# Tuning a minibinder against an HTH cro/C1-type domain

The target is a bacterial HTH cro/C1-type domain-containing protein.

Target sequence: MGTKLPRKLEQKMQIVGEQIRLARLRRNLSIAQVAERATCSPLTVSRIEKGVPTVAIGIYLRVLYALQLDDDILLLAKEDAMGKALQDLSLKQRERASKKE

Starting binder sequence: HNVSNREAEEAFDKFLDAFEKILEKNGFSEKRIDRVLNKVFAEHIKAMKKGKYDKDYLRDLRNAAEEELGEYFEDVEEALEKALKELEEALNQ

A model of the two together, with the target as the first chain:
Amino acid sequence: MGTKLPRKLEQKMQIVGEQIRLARLRRNLSIAQVAERATCSPLTVSRIEKGVPTVAIGIYLRVLYALQLDDDILLLAKEDAMGKALQDLSLKQRERASKKE
Amino acid sequence: HNVSNREAEEAFDKFLDAFEKILEKNGFSEKRIDRVLNKVFAEHIKAMKKGKYDKDYLRDLRNAAEEELGEYFEDVEEALEKALKELEEALNQ
């Protein structure tokens, strides 16, 4: 089923799609060639390159694999400086409370 | 008529996007839209293998859409012909 994203999230998906398109073009590959490698239809590759969010993330990963960029998926949420800083503050608060006990 | 495959791919991509919007505007299901667009894409790939984007190519795209839409083709025919004209113009530049 279709998923309607807020405009700001749609724009991020469009940027990702364009980055995938450019990566394909830098490798001198046609949409058909990527589709064959990714075991999906050429239409699906075209939609991925437009950032269509209803294409399953697993299919995005197959296309990235066809471009030898599948390791990029491991970067999602890997560098979470904000979350790590919040965690550190929470640990310091618990340590201070424990010491007053 | 001697555009490169890359130039034709770019022009076709814009046409495909336009045709998808035409189909959505006319209330076709996502499943039927996918079938129509996949068949149209298959004709583009045949042309790409030949490196030839002439009037036969444009006819083949239209015929693929007509075959998949059957009786509903009339609902989109005028808008599709306009989109095909824009594709033809892009291929001649």

All structures and binding outcomes here are computed, reflecting how good each predicted interface looks, and none has been checked by experiment.

## Glu9 to Ile

What happens when Glu9, in the binder's first helix, becomes Ile? Predicted affinity decreases, so the starting design remains the current lead.

Glu9 forms a salt bridge with target Arg24, and it both rests against target Ile31 and hydrogen-bonds to its backbone. An isoleucine side chain can make neither polar interaction. The binder settles into a different pose, with Ile9 against target Ile15, which suggests that the glutamate helps set its orientation.

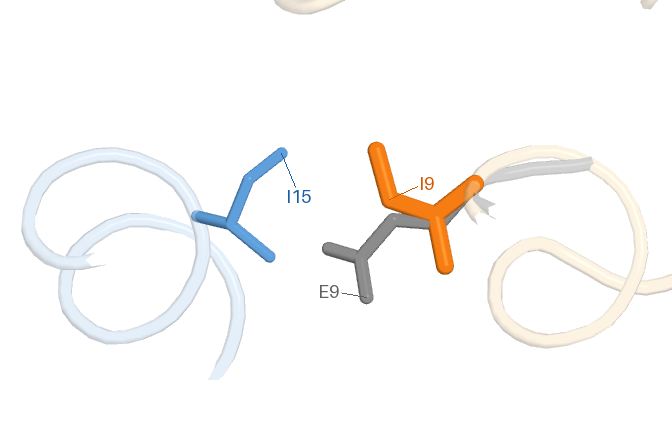
Glu9 to Ile is shown with the old binder laid onto the new pose, the old side chain in gray, the new one in orange and target Ile15 in blue. Only one of the repeated predictions is pictured each time, with dashes for its possible hydrogen bonds; the text counts only contacts that most of the models share.

## Asp13 to Ser and Met48 to Gln

How does the binder fare with Ser for Asp13 in the first helix and Gln for Met48 in the second? Computed binding goes up, and both replacements enter the current lead.

Asp13 hydrogen-bonds to target Ser46 and pairs with target Lys50, whereas Ser13 only grazes them. Binder Asp17 now lies against Lys50 and takes over the salt bridge. Met48 rests on target Ser30, while Gln48 just brushes target Ser30 and Ala32. Asp17 may be a better-placed partner for the lysine, but this step cannot show which replacement brings the gain.

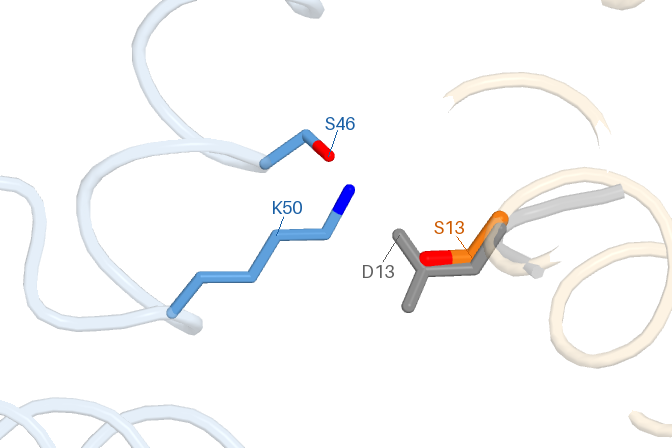
Asp13 to Ser is shown beside target Ser46 and Lys50.

## Phe41 to Met

Can Met stand in for Phe41 in the binder's second helix? Predicted affinity falls sharply, and Phe41 stays.

The aromatic ring lies across target Ile31, Pro42, Leu43 and Ser46, of which methionine keeps only Pro42. Elsewhere, binder Glu9 loses its contact with target Ser30 and its hydrogen bond to Ile31, while binder Ser13 gains a hydrogen bond to target Lys50. Methionine is hydrophobic too, but its slender chain probably cannot cover this patch as a broad ring does.

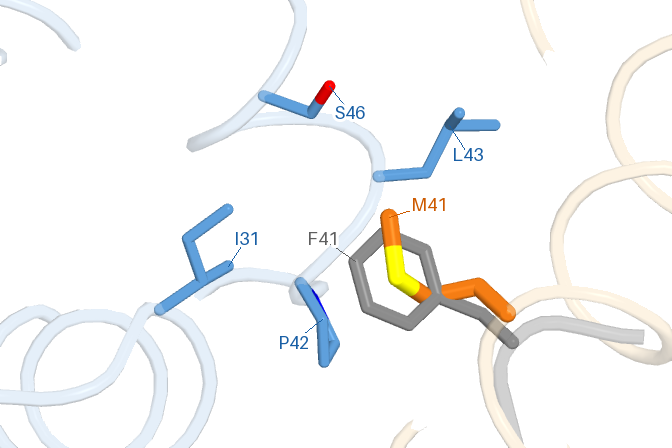
Phe41 to Met is shown with target Ile31, Pro42, Leu43 and Ser46.

## Asp17 to Arg and Ile45 to Tyr

What follows from changing binder Asp17 to Arg in the first helix and Ile45 to Tyr in the second? The pair is predicted to impair binding severely and is dropped.

The variant has no reliable placement on the target, so only the old contacts offer clues. Arginine would put a positive charge where Asp17 pairs with target Lys50, and tyrosine would add bulk where Ile45 fits against target Ala32 and Pro42. Either could be responsible.

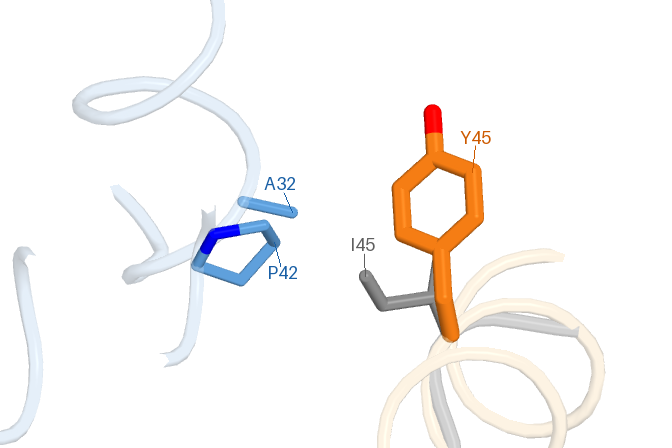
Ile45 to Tyr is shown near target Ala32 and Pro42, with the variant laid onto the earlier design's pose.

## Arg6 to Leu

What does Leu do in place of Arg6, early in the binder's first helix? Predicted affinity rises, and this variant becomes the current lead.

Both side chains lean on target Leu25. Leucine offers a nonpolar partner without bringing a positive charge toward an arginine-bearing target helix, which may explain the gain. Meanwhile, binder Ser13 picks up a hydrogen bond to target Lys50, and binder Glu9 gives up its contact with target Ser30 and its bond to the backbone of target Ile31.

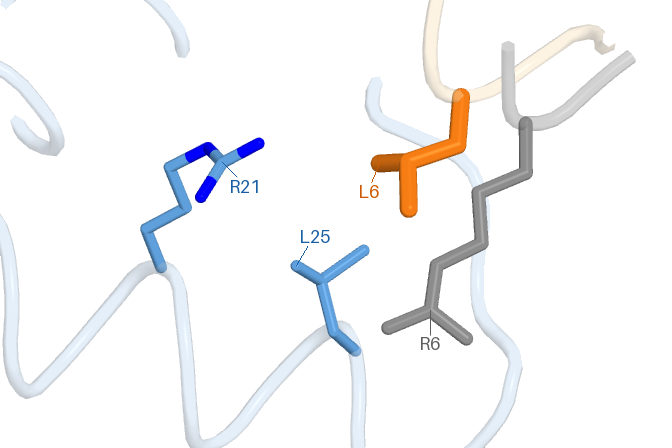
Arg6 to Leu is shown beside target Arg21 and Leu25.

## Leu6 to Arg and Asn63 to Asp

What if binder Leu6 returns to Arg while Asn63, in the third helix, becomes Asp? Computed binding goes down, and neither replacement is kept.

Arg6 touches target Leu25 and hydrogen-bonds to its backbone, and the previous step's shifts at binder Glu9 and Ser13 reverse. Position 63 has no lasting contact with the target in either form. The result fits a preference for leucine at position 6, even over a residue that adds a hydrogen bond, though Asp63 may contribute.

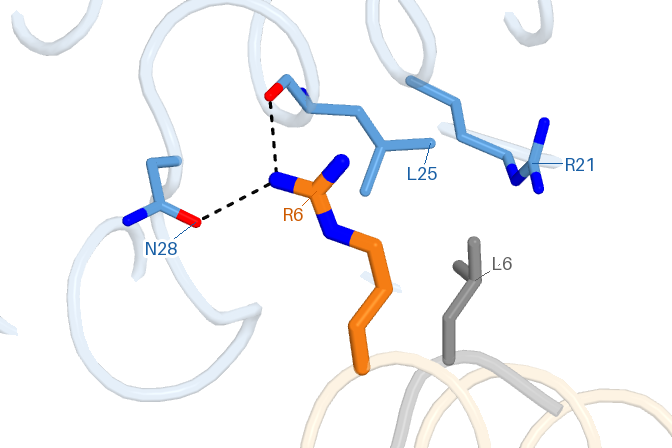
Leu6 to Arg is shown with target Arg21, Leu25 and Asn28.

## Gln48 to Glu

Does it matter if Gln48, in the binder's second helix, becomes Glu? Predicted affinity increases, and Glu48 joins the current lead.

Both residues merely skim target Ser30, so the contacts do not explain the gain. The added negative charge might suit a target rich in arginine and lysine, but no new salt bridge appears.

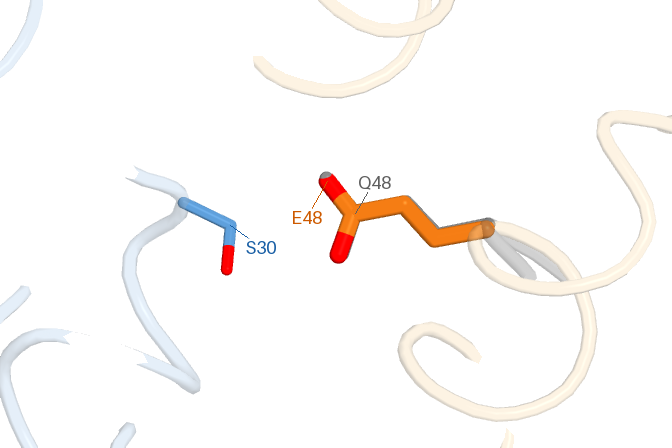
Gln48 to Glu is shown beside target Ser30.

## Ala42 to Glu

What comes of replacing Ala42 with Glu in the same binder helix? Computed binding is about the same, and the current lead keeps Ala42.

Neither residue engages the target steadily. A salt bridge appears between binder Glu9 and target Arg21 without evident benefit, so extra negative charge does not seem to help at every position.

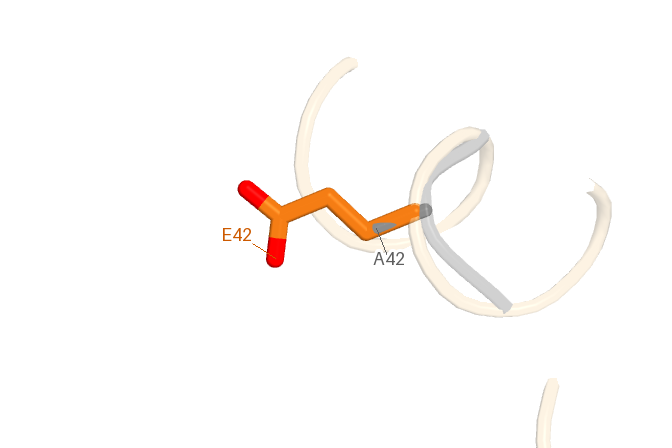
Ala42 to Glu is shown with no target residue near enough to draw.

## Asp34 to Asn

How does the design respond when Asp34, in the binder's second helix, becomes Asn? Predicted affinity holds roughly steady, and Asp34 is retained.

The salt bridge to target Arg47 becomes a hydrogen bond. A neutral polar group of similar size appears sufficient, perhaps because binder Glu20 still supplies that arginine with an opposite charge.

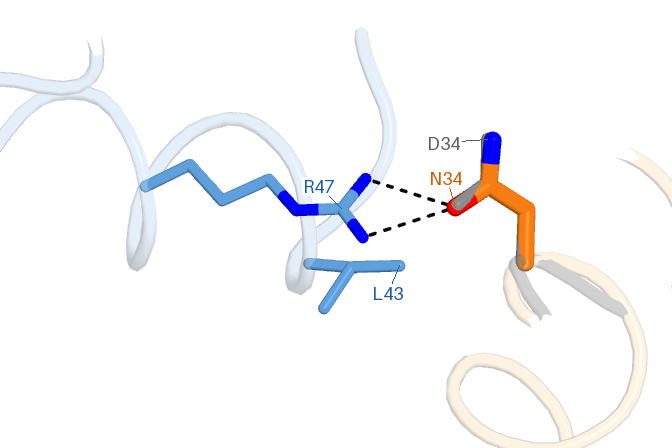
Asp34 to Asn is shown with target Leu43 and Arg47.

## Asp34 to Glu and Phe41 to Ser

What about changing Asp34 to Glu together with Phe41 to Ser, both in the binder's second helix? Computed binding goes down steeply, leaving the current lead as it is.

No dependable pose emerges. Glutamate preserves the charge that pairs with target Arg47, though on a longer chain, while small, polar serine removes the ring covering target Ile31, Pro42, Leu43 and Ser46. The Met41 result makes the missing ring the likelier cause, but this step does not separate the two.

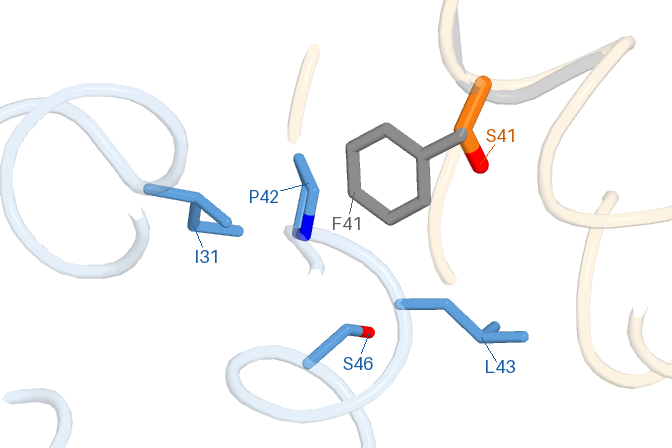
Phe41 to Ser is shown with target Ile31, Pro42, Leu43 and Ser46, the variant overlaid on the earlier design's pose.

## Glu20 to Gln and Leu37 to Ile

What is the effect of Gln for binder Glu20 in the first helix, along with Ile for Leu37 in the second? Predicted affinity decreases greatly, and both are set aside.

The salt bridge from Glu20 to target Arg47 becomes a hydrogen bond, and Ile37 meets target Leu43 as leucine does. These modest differences do not readily explain so large a loss. The charge at position 20 may matter more than that at 34, or isoleucine, which branches closer to the backbone, may fit less well.

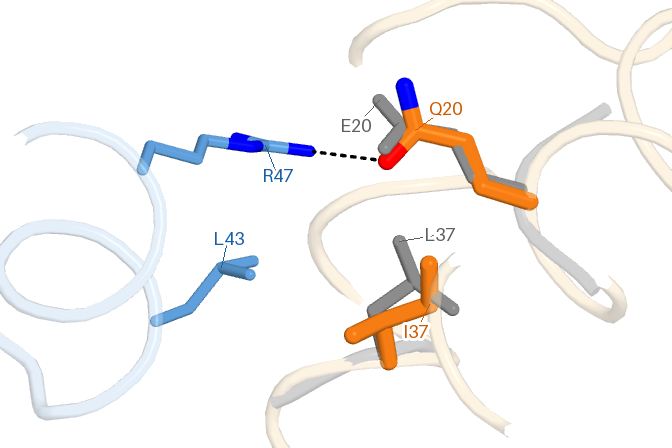
Leu37 to Ile and Glu20 to Gln are shown with target Leu43 and Arg47.

## Leu16 to Ala and Glu30 to Arg

Where does the binder stand with Ala for Leu16 in the first helix and Arg for Glu30 in the second? This step is predicted to impair binding and is not carried forward.

Leu16 lightly touches target Leu43 and Ser46, while alanine makes no steady contact. Glu30 hydrogen-bonds to the backbone of target Met1, whereas Arg30 sits near the like charge of target Arg47. Repulsion, the lost bond and the smaller side chain at position 16 could each play a part.

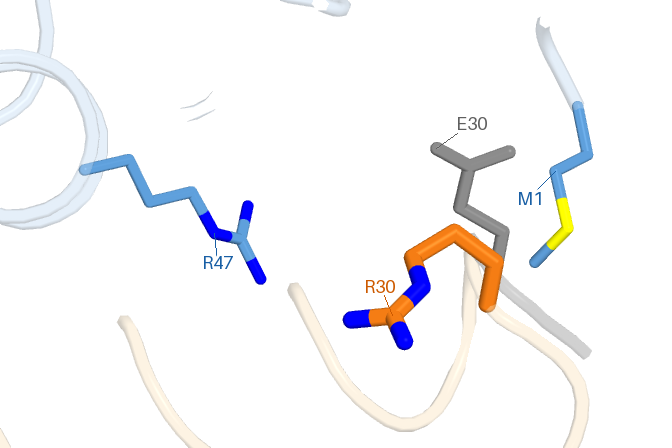
Glu30 to Arg is shown with target Met1 and Arg47.

## Phe41 to Ile

How does Ile serve in place of binder Phe41? Predicted affinity falls a long way, and the current lead keeps its phenylalanine.

The variant cannot be placed on the target with confidence. Isoleucine is strongly hydrophobic, but probably too short to span the surface from target Ile31 to Ser46. Together with the methionine result, this suggests that the ring's size and shape matter beyond its nonpolar character.

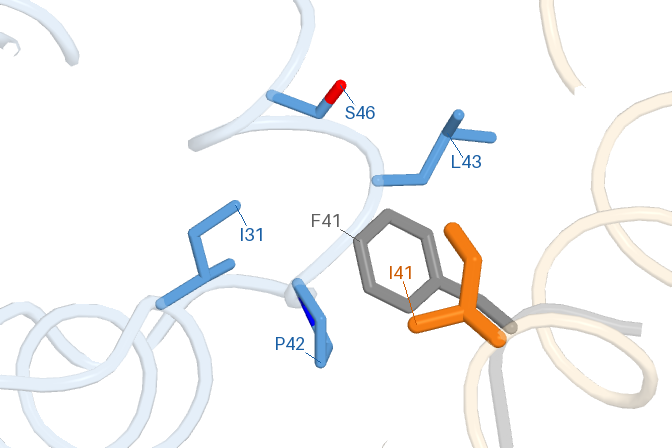
Phe41 to Ile is shown with target Ile31, Pro42, Leu43 and Ser46.

## Glu10 to Gln

What happens if Glu10, in the binder's first helix, becomes Gln? Computed binding is essentially unchanged, so Glu10 stays.

Glu10 forms a salt bridge with target Arg21, which glutamine hardly reaches. Neighbouring binder Glu9 pairs with Arg21 instead, and may make up for the loss.

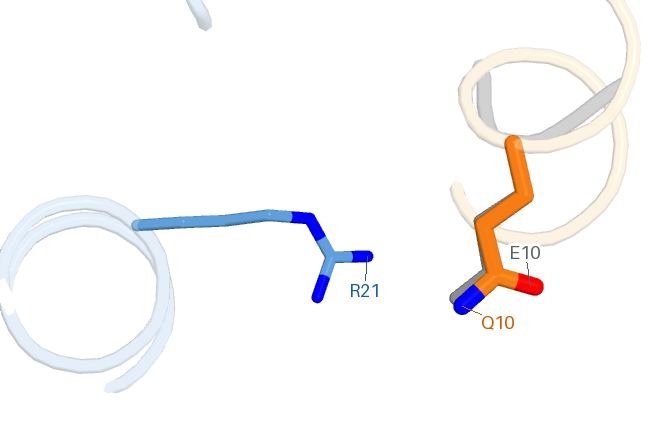
Glu10 to Gln is shown beside target Arg21.

## Glu9 to His and Leu37 to Arg

What results from pairing Glu9 to His in the binder's first helix with Leu37 to Arg in its second? Predicted affinity decreases sharply, and the pair is discarded.

The prediction settles on no trustworthy arrangement. Histidine would remove a negative charge near target Glu49, but also forfeit the salt bridge to target Arg24. Arginine would put a charge against nonpolar target Leu43. Both are plausible causes, and neither is tested alone.

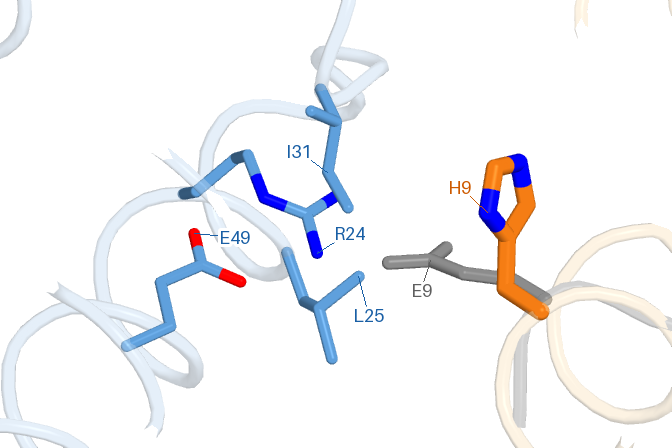
Glu9 to His is shown with target Arg24, Leu25, Ile31 and Glu49, the variant laid onto the earlier design's pose.

## Leu37 to Tyr

How does Tyr compare with Leu at binder position 37? It is predicted to impair binding heavily, so Leu37 remains.

Leucine nestles against target Leu43, while the tyrosine variant yields no convincing pose. A long ring with a polar tip may not fit there. Since the variants carrying Ile or Arg also fare badly, albeit with other replacements, the site may favor leucine's particular shape.

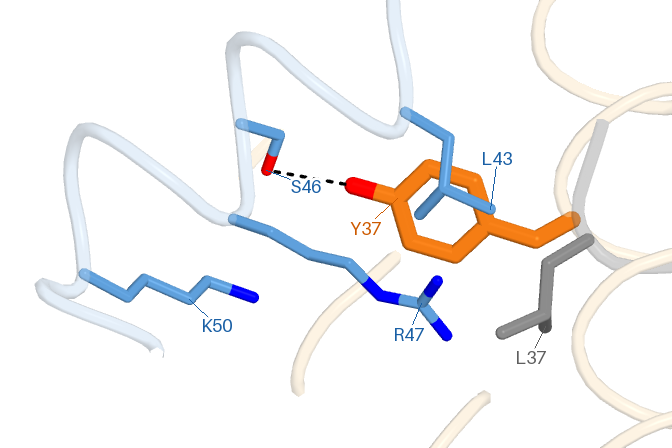
Leu37 to Tyr is shown with target Leu43, Ser46, Arg47 and Lys50.

## The resulting design

The best design overall is the one produced by Gln48 to Glu. It differs from the start by Arg6 to Leu, Asp13 to Ser and Met48 to Glu, has much higher predicted affinity, and forms a confidently modelled interface.

Final binder sequence: HNVSNLEAEEAFSKFLDAFEKILEKNGFSEKRIDRVLNKVFAEHIKAEKKGKYDKDYLRDLRNAAEEELGEYFEDVEEALEKALKELEEALNQ

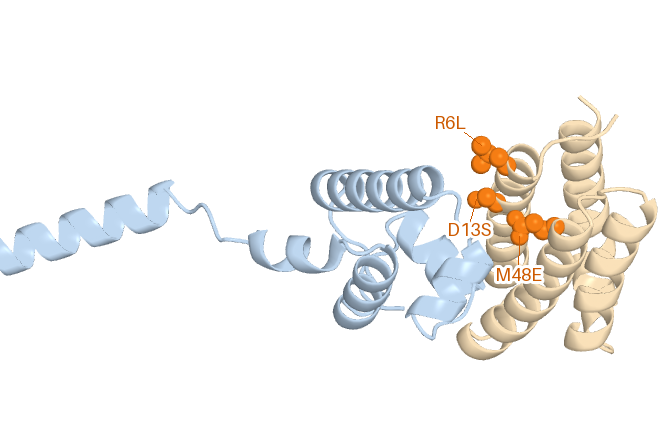
The whole complex is shown with the target in pale blue, the binder in pale orange and the side chains that differ from the start as orange spheres.

## What this target wants from a binder

The predictions favor a hydrophobic strip on the binder's second helix: Leu37 against target Leu43, Phe41 across target Ile31, Pro42, Leu43 and Ser46, and Ile45 against target Ala32 and Pro42. The evidence is strongest for the ring at position 41, while Ile45 is only replaced as part of a pair. On the first helix, they prefer nonpolar Leu6 to arginine beside target Leu25.

Around that strip, they favor acidic binder residues facing the target's basic ones: Glu9 with Arg24, Asp17 with Lys50, and Glu20 with Arg47, though the last two rest on paired replacements. Binder positions 10 and 34 each tolerate a neutral amide. Glu is preferred to Gln at position 48, and the small Ser13 is part of a favorable pair.

The predictions argue against trading binder Phe41 for a smaller, nonaromatic residue, putting a bulky ring at position 37, or making position 9 hydrophobic. They also counsel against adding positive charge to this face of the binder, since every variant that introduces an arginine has lower computed binding, although each carries a second replacement.